Client: My target is THO complex subunit 6 homolog from Percomorphaceae: TDSRVFQSCARPQYGKWISCLTTDSDWMLCGGGPSLSLWHLRSLSPTSIFPLTGCQRQTSFYQDMILAVGEGPSVAHCLLGGEVKAQIPCTPQSLNTLQLNTNSAEHRMLTVGGSSNHIDVFTNLSYRAFSLSF
My starting minibinder is: GEEEIRELERKEADVTRKAEKEFEEILRAMGYSDDDIRANLEALRATLSKVLDEQFADKIEELEN

In silico complex, binder last:
Amino acid sequence: TDSRVFQSCARPQYGKWISCLTTDSDWMLCGGGPSLSLWHLRSLSPTSIFPLTGCQRQTSFYQDMILAVGEGPSVAHCLLGGEVKAQIPCTPQSLNTLQLNTNSAEHRMLTVGGSSNHIDVFTNLSYRAFSLSF
Amino acid sequence: GEEEIRELERKEADVTRKAEKEFEEILRAMGYSDDDIRANLEALRATLSKVLDEQFADKIEELEN
């Protein structure tokens, strides 16, 4: 990824900062404040801005959607066109990571964690299957 | 002190092993294959490491002040 793309994503004059970056093919997700954005790398322009509040700390592409976690207690499910389809509640009050296993299409799991002694595990992205406490 | 920090690090390792065992047991009971369990365990380790690193870093800073 060239430096011009990073300069376009980090726009201090608008109060924009970067707290996470994720790429897939020609696309890049730029997370942080104040908003999550989707960028086309060859045009160096945003194609979508997602109306999420709070700093996003980690994002991931998933099929035709985007998953994001951050300062709130939920995993955001975003459509590529800019709509936030759902925000699924999690046990931690604030989240700092999500991990999506991509090795098996049939058995993909999402694990999320943050400001609690719990790791939430999703075997269906619409709801938490179980939580590990530690 | 330094001994308290070392004890916290030992507890982190123990917590990690217990969480990984429980995760594996739940997945096996749900019918996942060993290959799927191993792959998902990698994701769990990454999630758990990030969470624990932040918690223990906060705790260590608290002890040093």
How does it sit?

Consultant: Two helices lie across the target's strands. On the first, binder Phe23, Ile26, Leu27 and Met30 gather around target Phe130, with Phe23 also reaching target Met109, Val121 and Leu132. The second runs from target His107 past Gln99 and Ile119 to Asn96. All structures and binding outcomes here are computed from models, not measured.

Client: Do Ala46 to Ile and Thr47 to Val strengthen or weaken binding?

Consultant: They are predicted to strengthen it, so this design becomes the parent. Ile46 keeps alanine's contact with target Gln99. Val47 gives up a hydrogen bond to target Thr111, still packs against Thr97, Thr111, Val112 and Ile119, and adds Gln99. Extra nonpolar packing may help, though neither substitution is isolated.

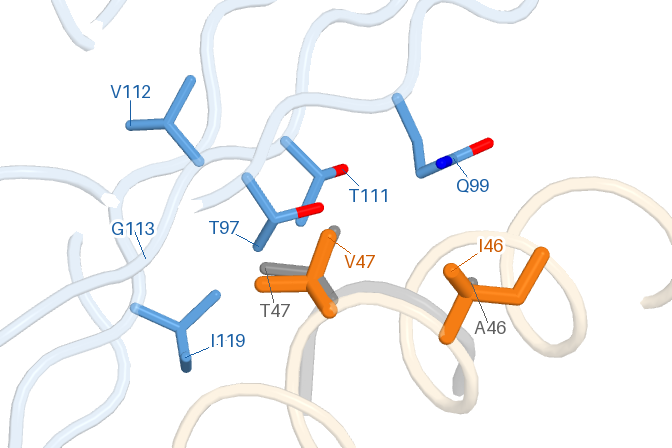
Thr47 to Val and Ala46 to Ile near target Thr97, Gln99 and Thr111, with old side chains gray, new ones orange and target residues blue. Only one of the repeated predictions is pictured each time, with dashes for its possible hydrogen bonds; the text counts only contacts that most of the models share.

Client: Do Ile26 to Arg and Ala39 to Thr make a better binder?

Consultant: No, it is predicted to be on par, so the parent stays. Arg26 still touches target Phe130, perhaps through its hydrocarbon stem. Thr39 hydrogen bonds to target Asn101 and Asn103, where alanine has only a backbone bond to Asn101, without net benefit.

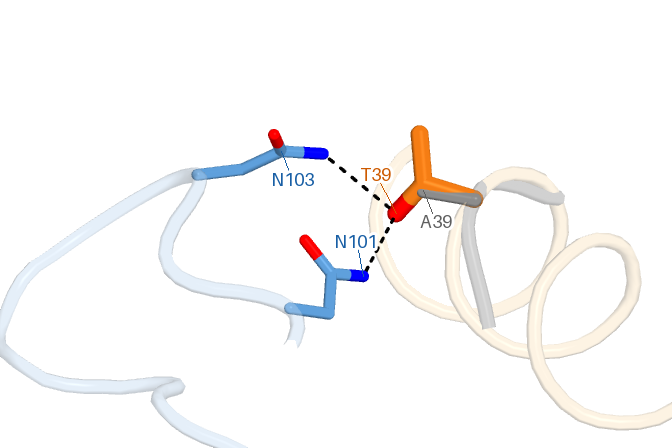
Ala39 to Thr beside target Asn101 and Asn103.

Client: Will Asp35 to Thr and Leu48 to Tyr engage the target more strongly?

Consultant: No, less strongly in the model. Position 35 loses only a marginal contact with target Asn103. Tyr48 meets target Ile119 and Phe134, as leucine does, but binder Val47 loses target Val112. The larger, polar-tipped ring may fit this hydrophobic patch poorly.

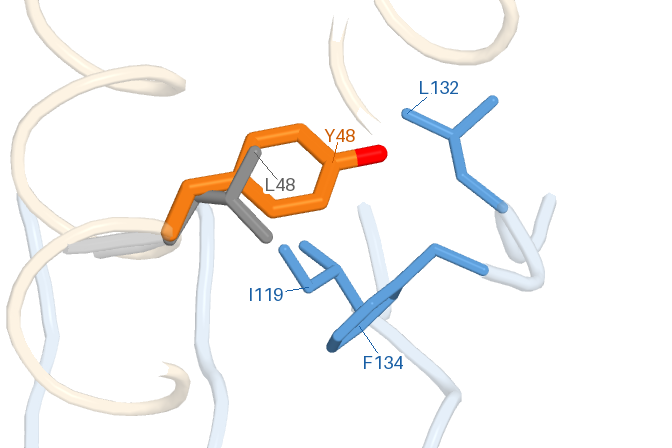
Leu48 to Tyr near target Ile119, Leu132 and Phe134.

Client: Is the design with Tyr32 to Thr and Asn40 to Lys better?

Consultant: No, it is predicted to be far worse, with no reliable bound arrangement. In the parent, loop residue Tyr32 rests on target His107 and Met109, and Asn40 on Asn101 and Met109. Removing a ring and adding a charge beside that methionine could each hurt.

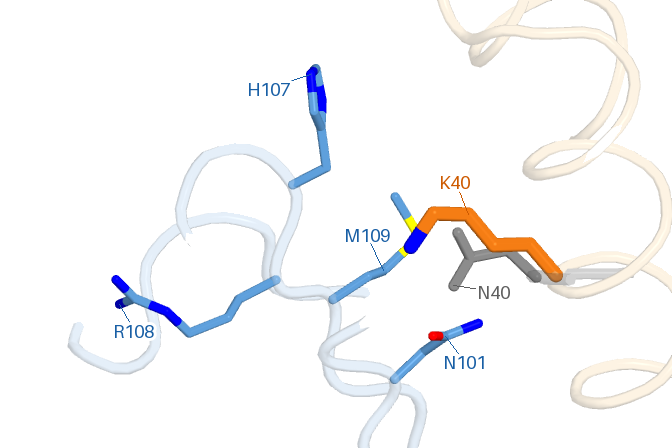
Asn40 to Lys, overlaid on the parent's pose, near target Asn101 and Met109.

Client: What do Glu22 to Tyr, Phe23 to Trp, Asp36 to Leu and Leu44 to Tyr do?

Consultant: Predicted binding stays about the same. Tyr44 adds target Ile119 to Leu132, and Leu36 adds target Ser104 to His107. Meanwhile, position 22 leaves target Leu132, Trp23 loses target Met109, and binder Leu27 loses both its partners. Gains and losses may cancel.

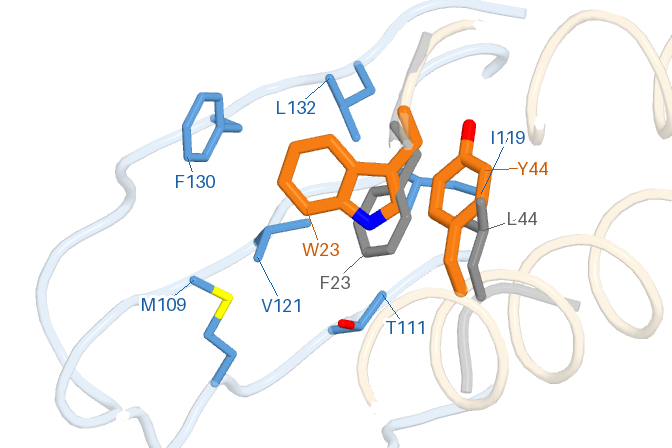
Phe23 to Trp and Leu44 to Tyr around target Ile119, Phe130 and Leu132.

Client: Do Met30 to Pro and Lys50 to Glu improve on the parent?

Consultant: No, the prediction puts them level. Pro30 drops the contact with target Phe130. Glu50 keeps target Thr97 but loses lysine's packing and backbone hydrogen bond at target Asn96. Those contacts appear dispensable here.

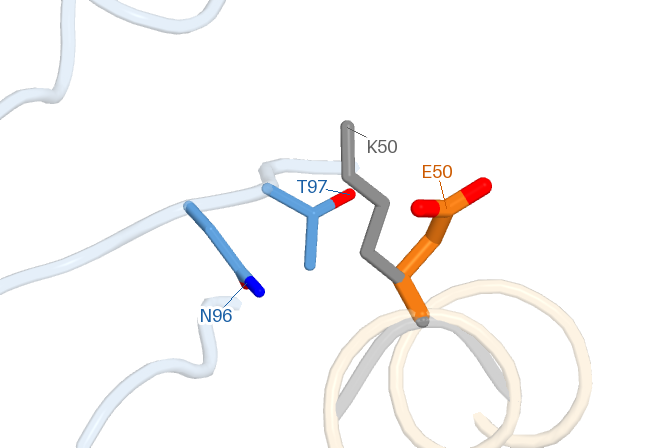
Lys50 to Glu beside target Asn96 and Thr97.

Client: Will Glu22 to Arg and Ala43 to Thr give a stronger hold?

Consultant: No, about as strong a hold is expected. Position 22 touches target Leu132 with either charge, suggesting the side chain's stem makes the contact. Thr43, like alanine, rests on target Gln99.

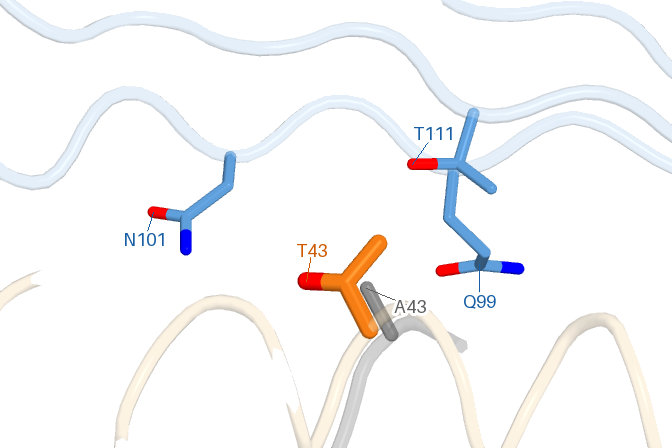
Ala43 to Thr near target Gln99, Asn101 and Thr111.

Client: Are Phe23 to Tyr and Ala43 to Leu an improvement?

Consultant: No, they are predicted to be comparable. Tyr23 keeps all of phenylalanine's partners, so the hydroxyl seems tolerated. Leu43 reaches target Asn101 as well as Gln99, while binder Leu27 and Met30 slip off target Phe130.

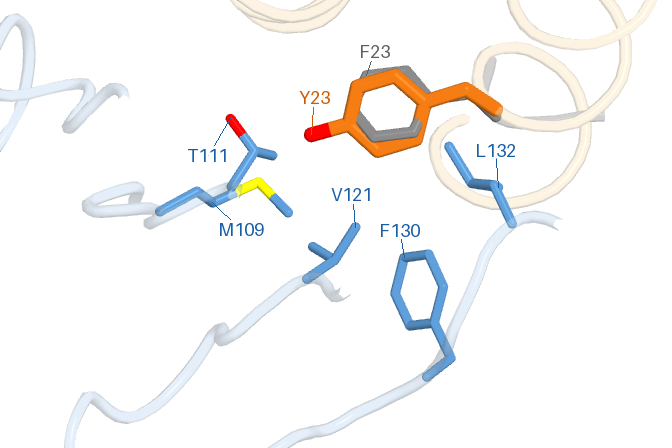
Phe23 to Tyr among target Met109, Val121, Phe130 and Leu132.

Client: Which way do Ile26 to Met, Leu27 to Ile, Met30 to Tyr and Lys50 to Glu move binding?

Consultant: They are predicted to weaken it. All three first-helix positions keep target Phe130, and Tyr30 adds a hydrogen bond to the backbone of target Ala129. Binder Glu50 and Glu54 both lose hydrogen bonds to target Asn96. Since Glu50 is tolerated alongside Pro30, the contacts don't identify a clear cause.

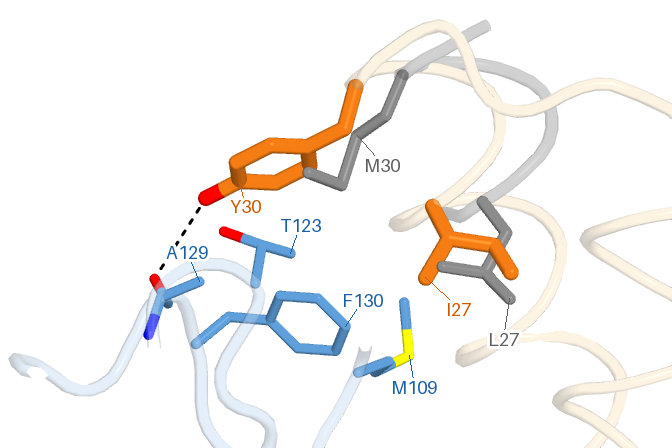
Met30 to Tyr and Leu27 to Ile near target Met109, Ala129 and Phe130.

Client: Do Glu9 to Arg, Val15 to Ile, Asn40 to Tyr and Val47 to Thr make a better binder?

Consultant: No, they are on par by prediction. Position 9 stays off the interface, and Ile15 keeps target Phe134. Tyr40 retains target Asn101 and Met109 and adds a hydrogen bond to His107's backbone. Thr47 regains its bond to target Thr111 but loses Gln99. Threonine thus seems workable, although the other substitutions could mask a cost.

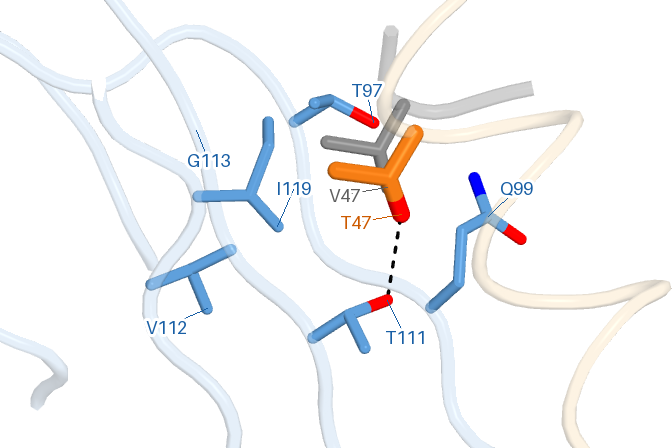
Val47 to Thr near target Thr97, Gln99 and Thr111.

Client: Will Val15 to Ala and Leu44 to Arg bind more strongly?

Consultant: No, far less strongly in the model, which cannot place this binder with confidence. The parent's Val15 touches target Phe134, and its Leu44 touches target Leu132. Alanine offers less packing surface, and arginine probably forces a charge into hydrophobic surroundings.

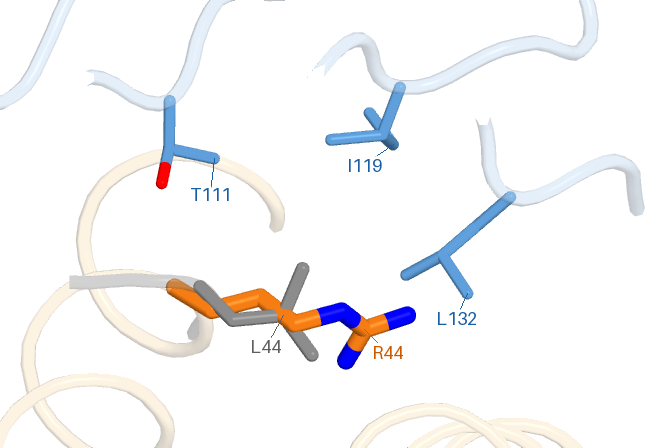
Leu44 to Arg, overlaid on the parent's pose, near target Thr111, Ile119 and Leu132.

Client: Is the design with Phe23 to Trp and Ala39 to Tyr better?

Consultant: No, it is predicted to be worse. Tyr39 adds target Asn103. Trp23 leaves target Met109, Val121 and Phe130 for Ile119, Phe134 and Ser133's backbone, keeping Leu132, while binder Val15 loses target Phe134. The bulky ring may displace the first helix, though the earlier Trp23 design holds level, so context seems to matter.

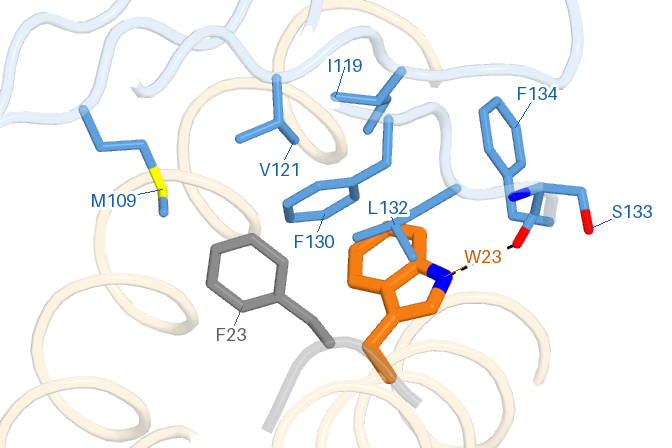
Phe23 to Trp near target Ile119, Phe130, Leu132 and Phe134.

Client: Do Leu27 to Lys and Val47 to Tyr strengthen or weaken binding?

Consultant: They are predicted to weaken it greatly. Lys27 abandons target Met109 and Phe130. Tyr47 keeps valine's partners and adds hydrogen bonds to target Thr97 and Gly113, but binder Phe23 loses target Val121 and Leu132. A ring in this snug site may pry the hydrophobic surfaces apart, and lysine is probably a poor match for them.

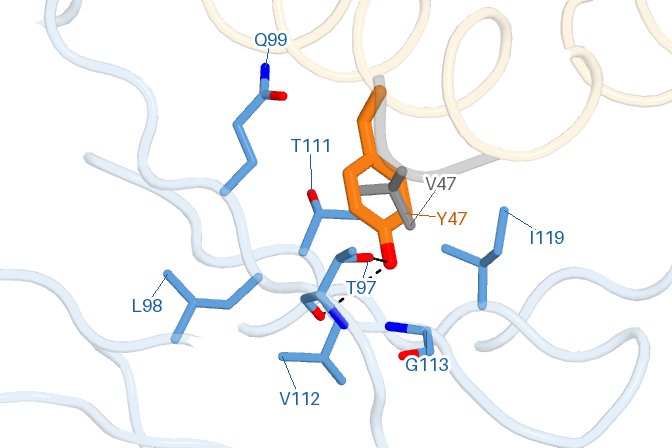
Val47 to Tyr among target Thr97, Thr111, Gly113 and Ile119.

Client: Do Leu44 to Ala and Lys50 to His beat the parent?

Consultant: No, the predicted binding is poorer. Ala44 loses target Leu132 and only grazes Thr111 and Ile119. His50 hydrogen bonds to target Asn96 and Thr97, retaining lysine's partners, so a gap left at position 44 is the likelier cause.

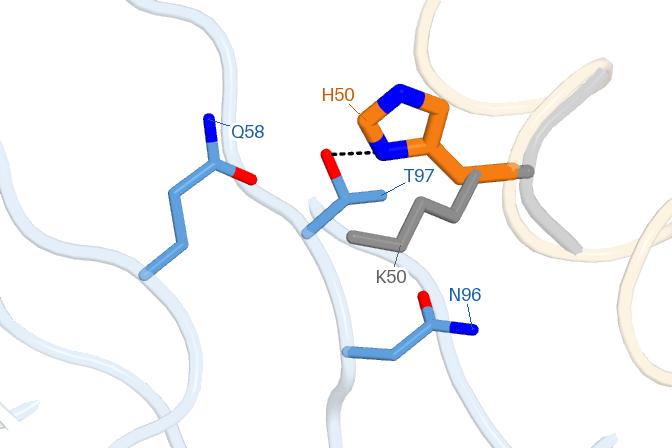
Lys50 to His near target Gln58, Asn96 and Thr97.

Client: Will Val15 to Ile and Ala43 to Asn engage the target more strongly?

Consultant: Yes, more strongly in the model, making this the new parent. Ile15 stays on target Phe134 and Asn43 on target Gln99. Isoleucine offers more nonpolar surface and asparagine could suit its polar neighbor, but the unchanged partners leave the gain unexplained.

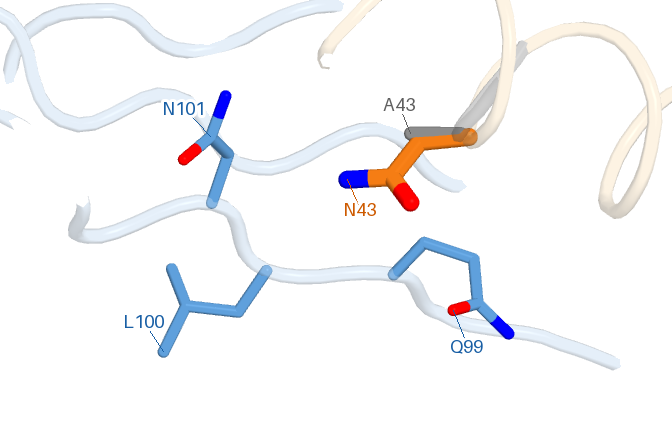
Ala43 to Asn near target Gln99, Leu100 and Asn101.

Client: Are Glu2 to Arg, Asp36 to Tyr, Leu41 to Val and Leu63 to Ile an improvement?

Consultant: Yes, they are predicted to be better, and all carry forward. Positions 2, 41 and 63 have no lasting target contact before or after. Asp36 only brushes the target loop around His107, whereas Tyr36 lies against target Glu106, His107, Met109 and Thr123 and hydrogen bonds to Arg108's backbone. Binder Tyr32 and Asn40 also gain hydrogen bonds nearby. Tyr36 is the plausible contributor, though it is never tried alone.

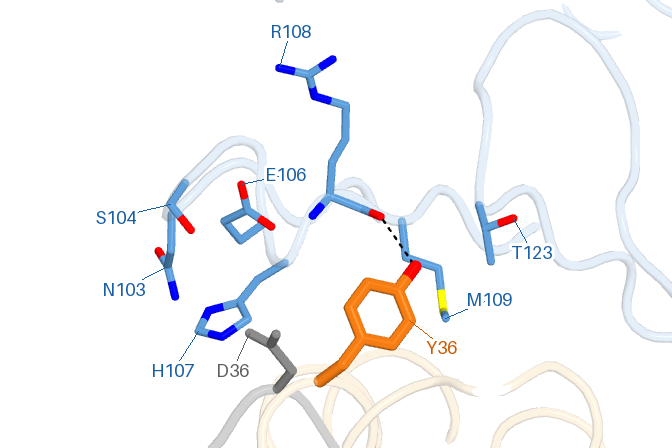
Asp36 to Tyr near target Glu106, His107, Arg108, Met109 and Thr123.

Client: Which design is best overall?

Consultant: That one, which has a confidently modelled interface and is predicted to bind far better than the start: GREEIRELERKEADITRKAEKEFEEILRAMGYSDDYIRANVENLRIVLSKVLDEQFADKIEEIEN

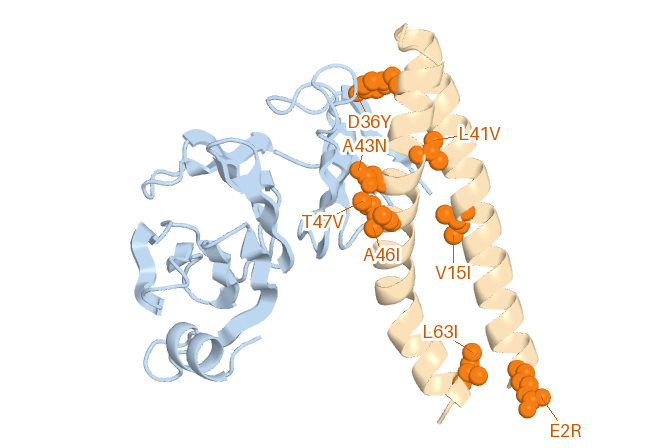
The final complex, target pale blue and binder pale orange, with side chains that differ from the start as orange spheres.

Client: What does this target want from a binder?

Consultant: The predictions favor a hydrophobic core: binder Phe23, or tyrosine, with Leu27 against target Met109 and Phe130, Leu44 on target Leu132, and Ile15 and Leu48 on target Phe134. Binder position 47 suits a compact side chain, valine or threonine, beside target Thr111. Around that core, they favor Tyr32, Tyr36 and Asn40 near the target's His107 loop, and Asn43 and Ile46 on target Gln99.

They argue against positive charges at binder positions 27, 40 and 44, shrinking 15, 32 or 44, and large rings at 47 or 48, though each warning comes from combined substitutions. Extra hydrogen bonds seem to offer little when the hydrophobic packing suffers.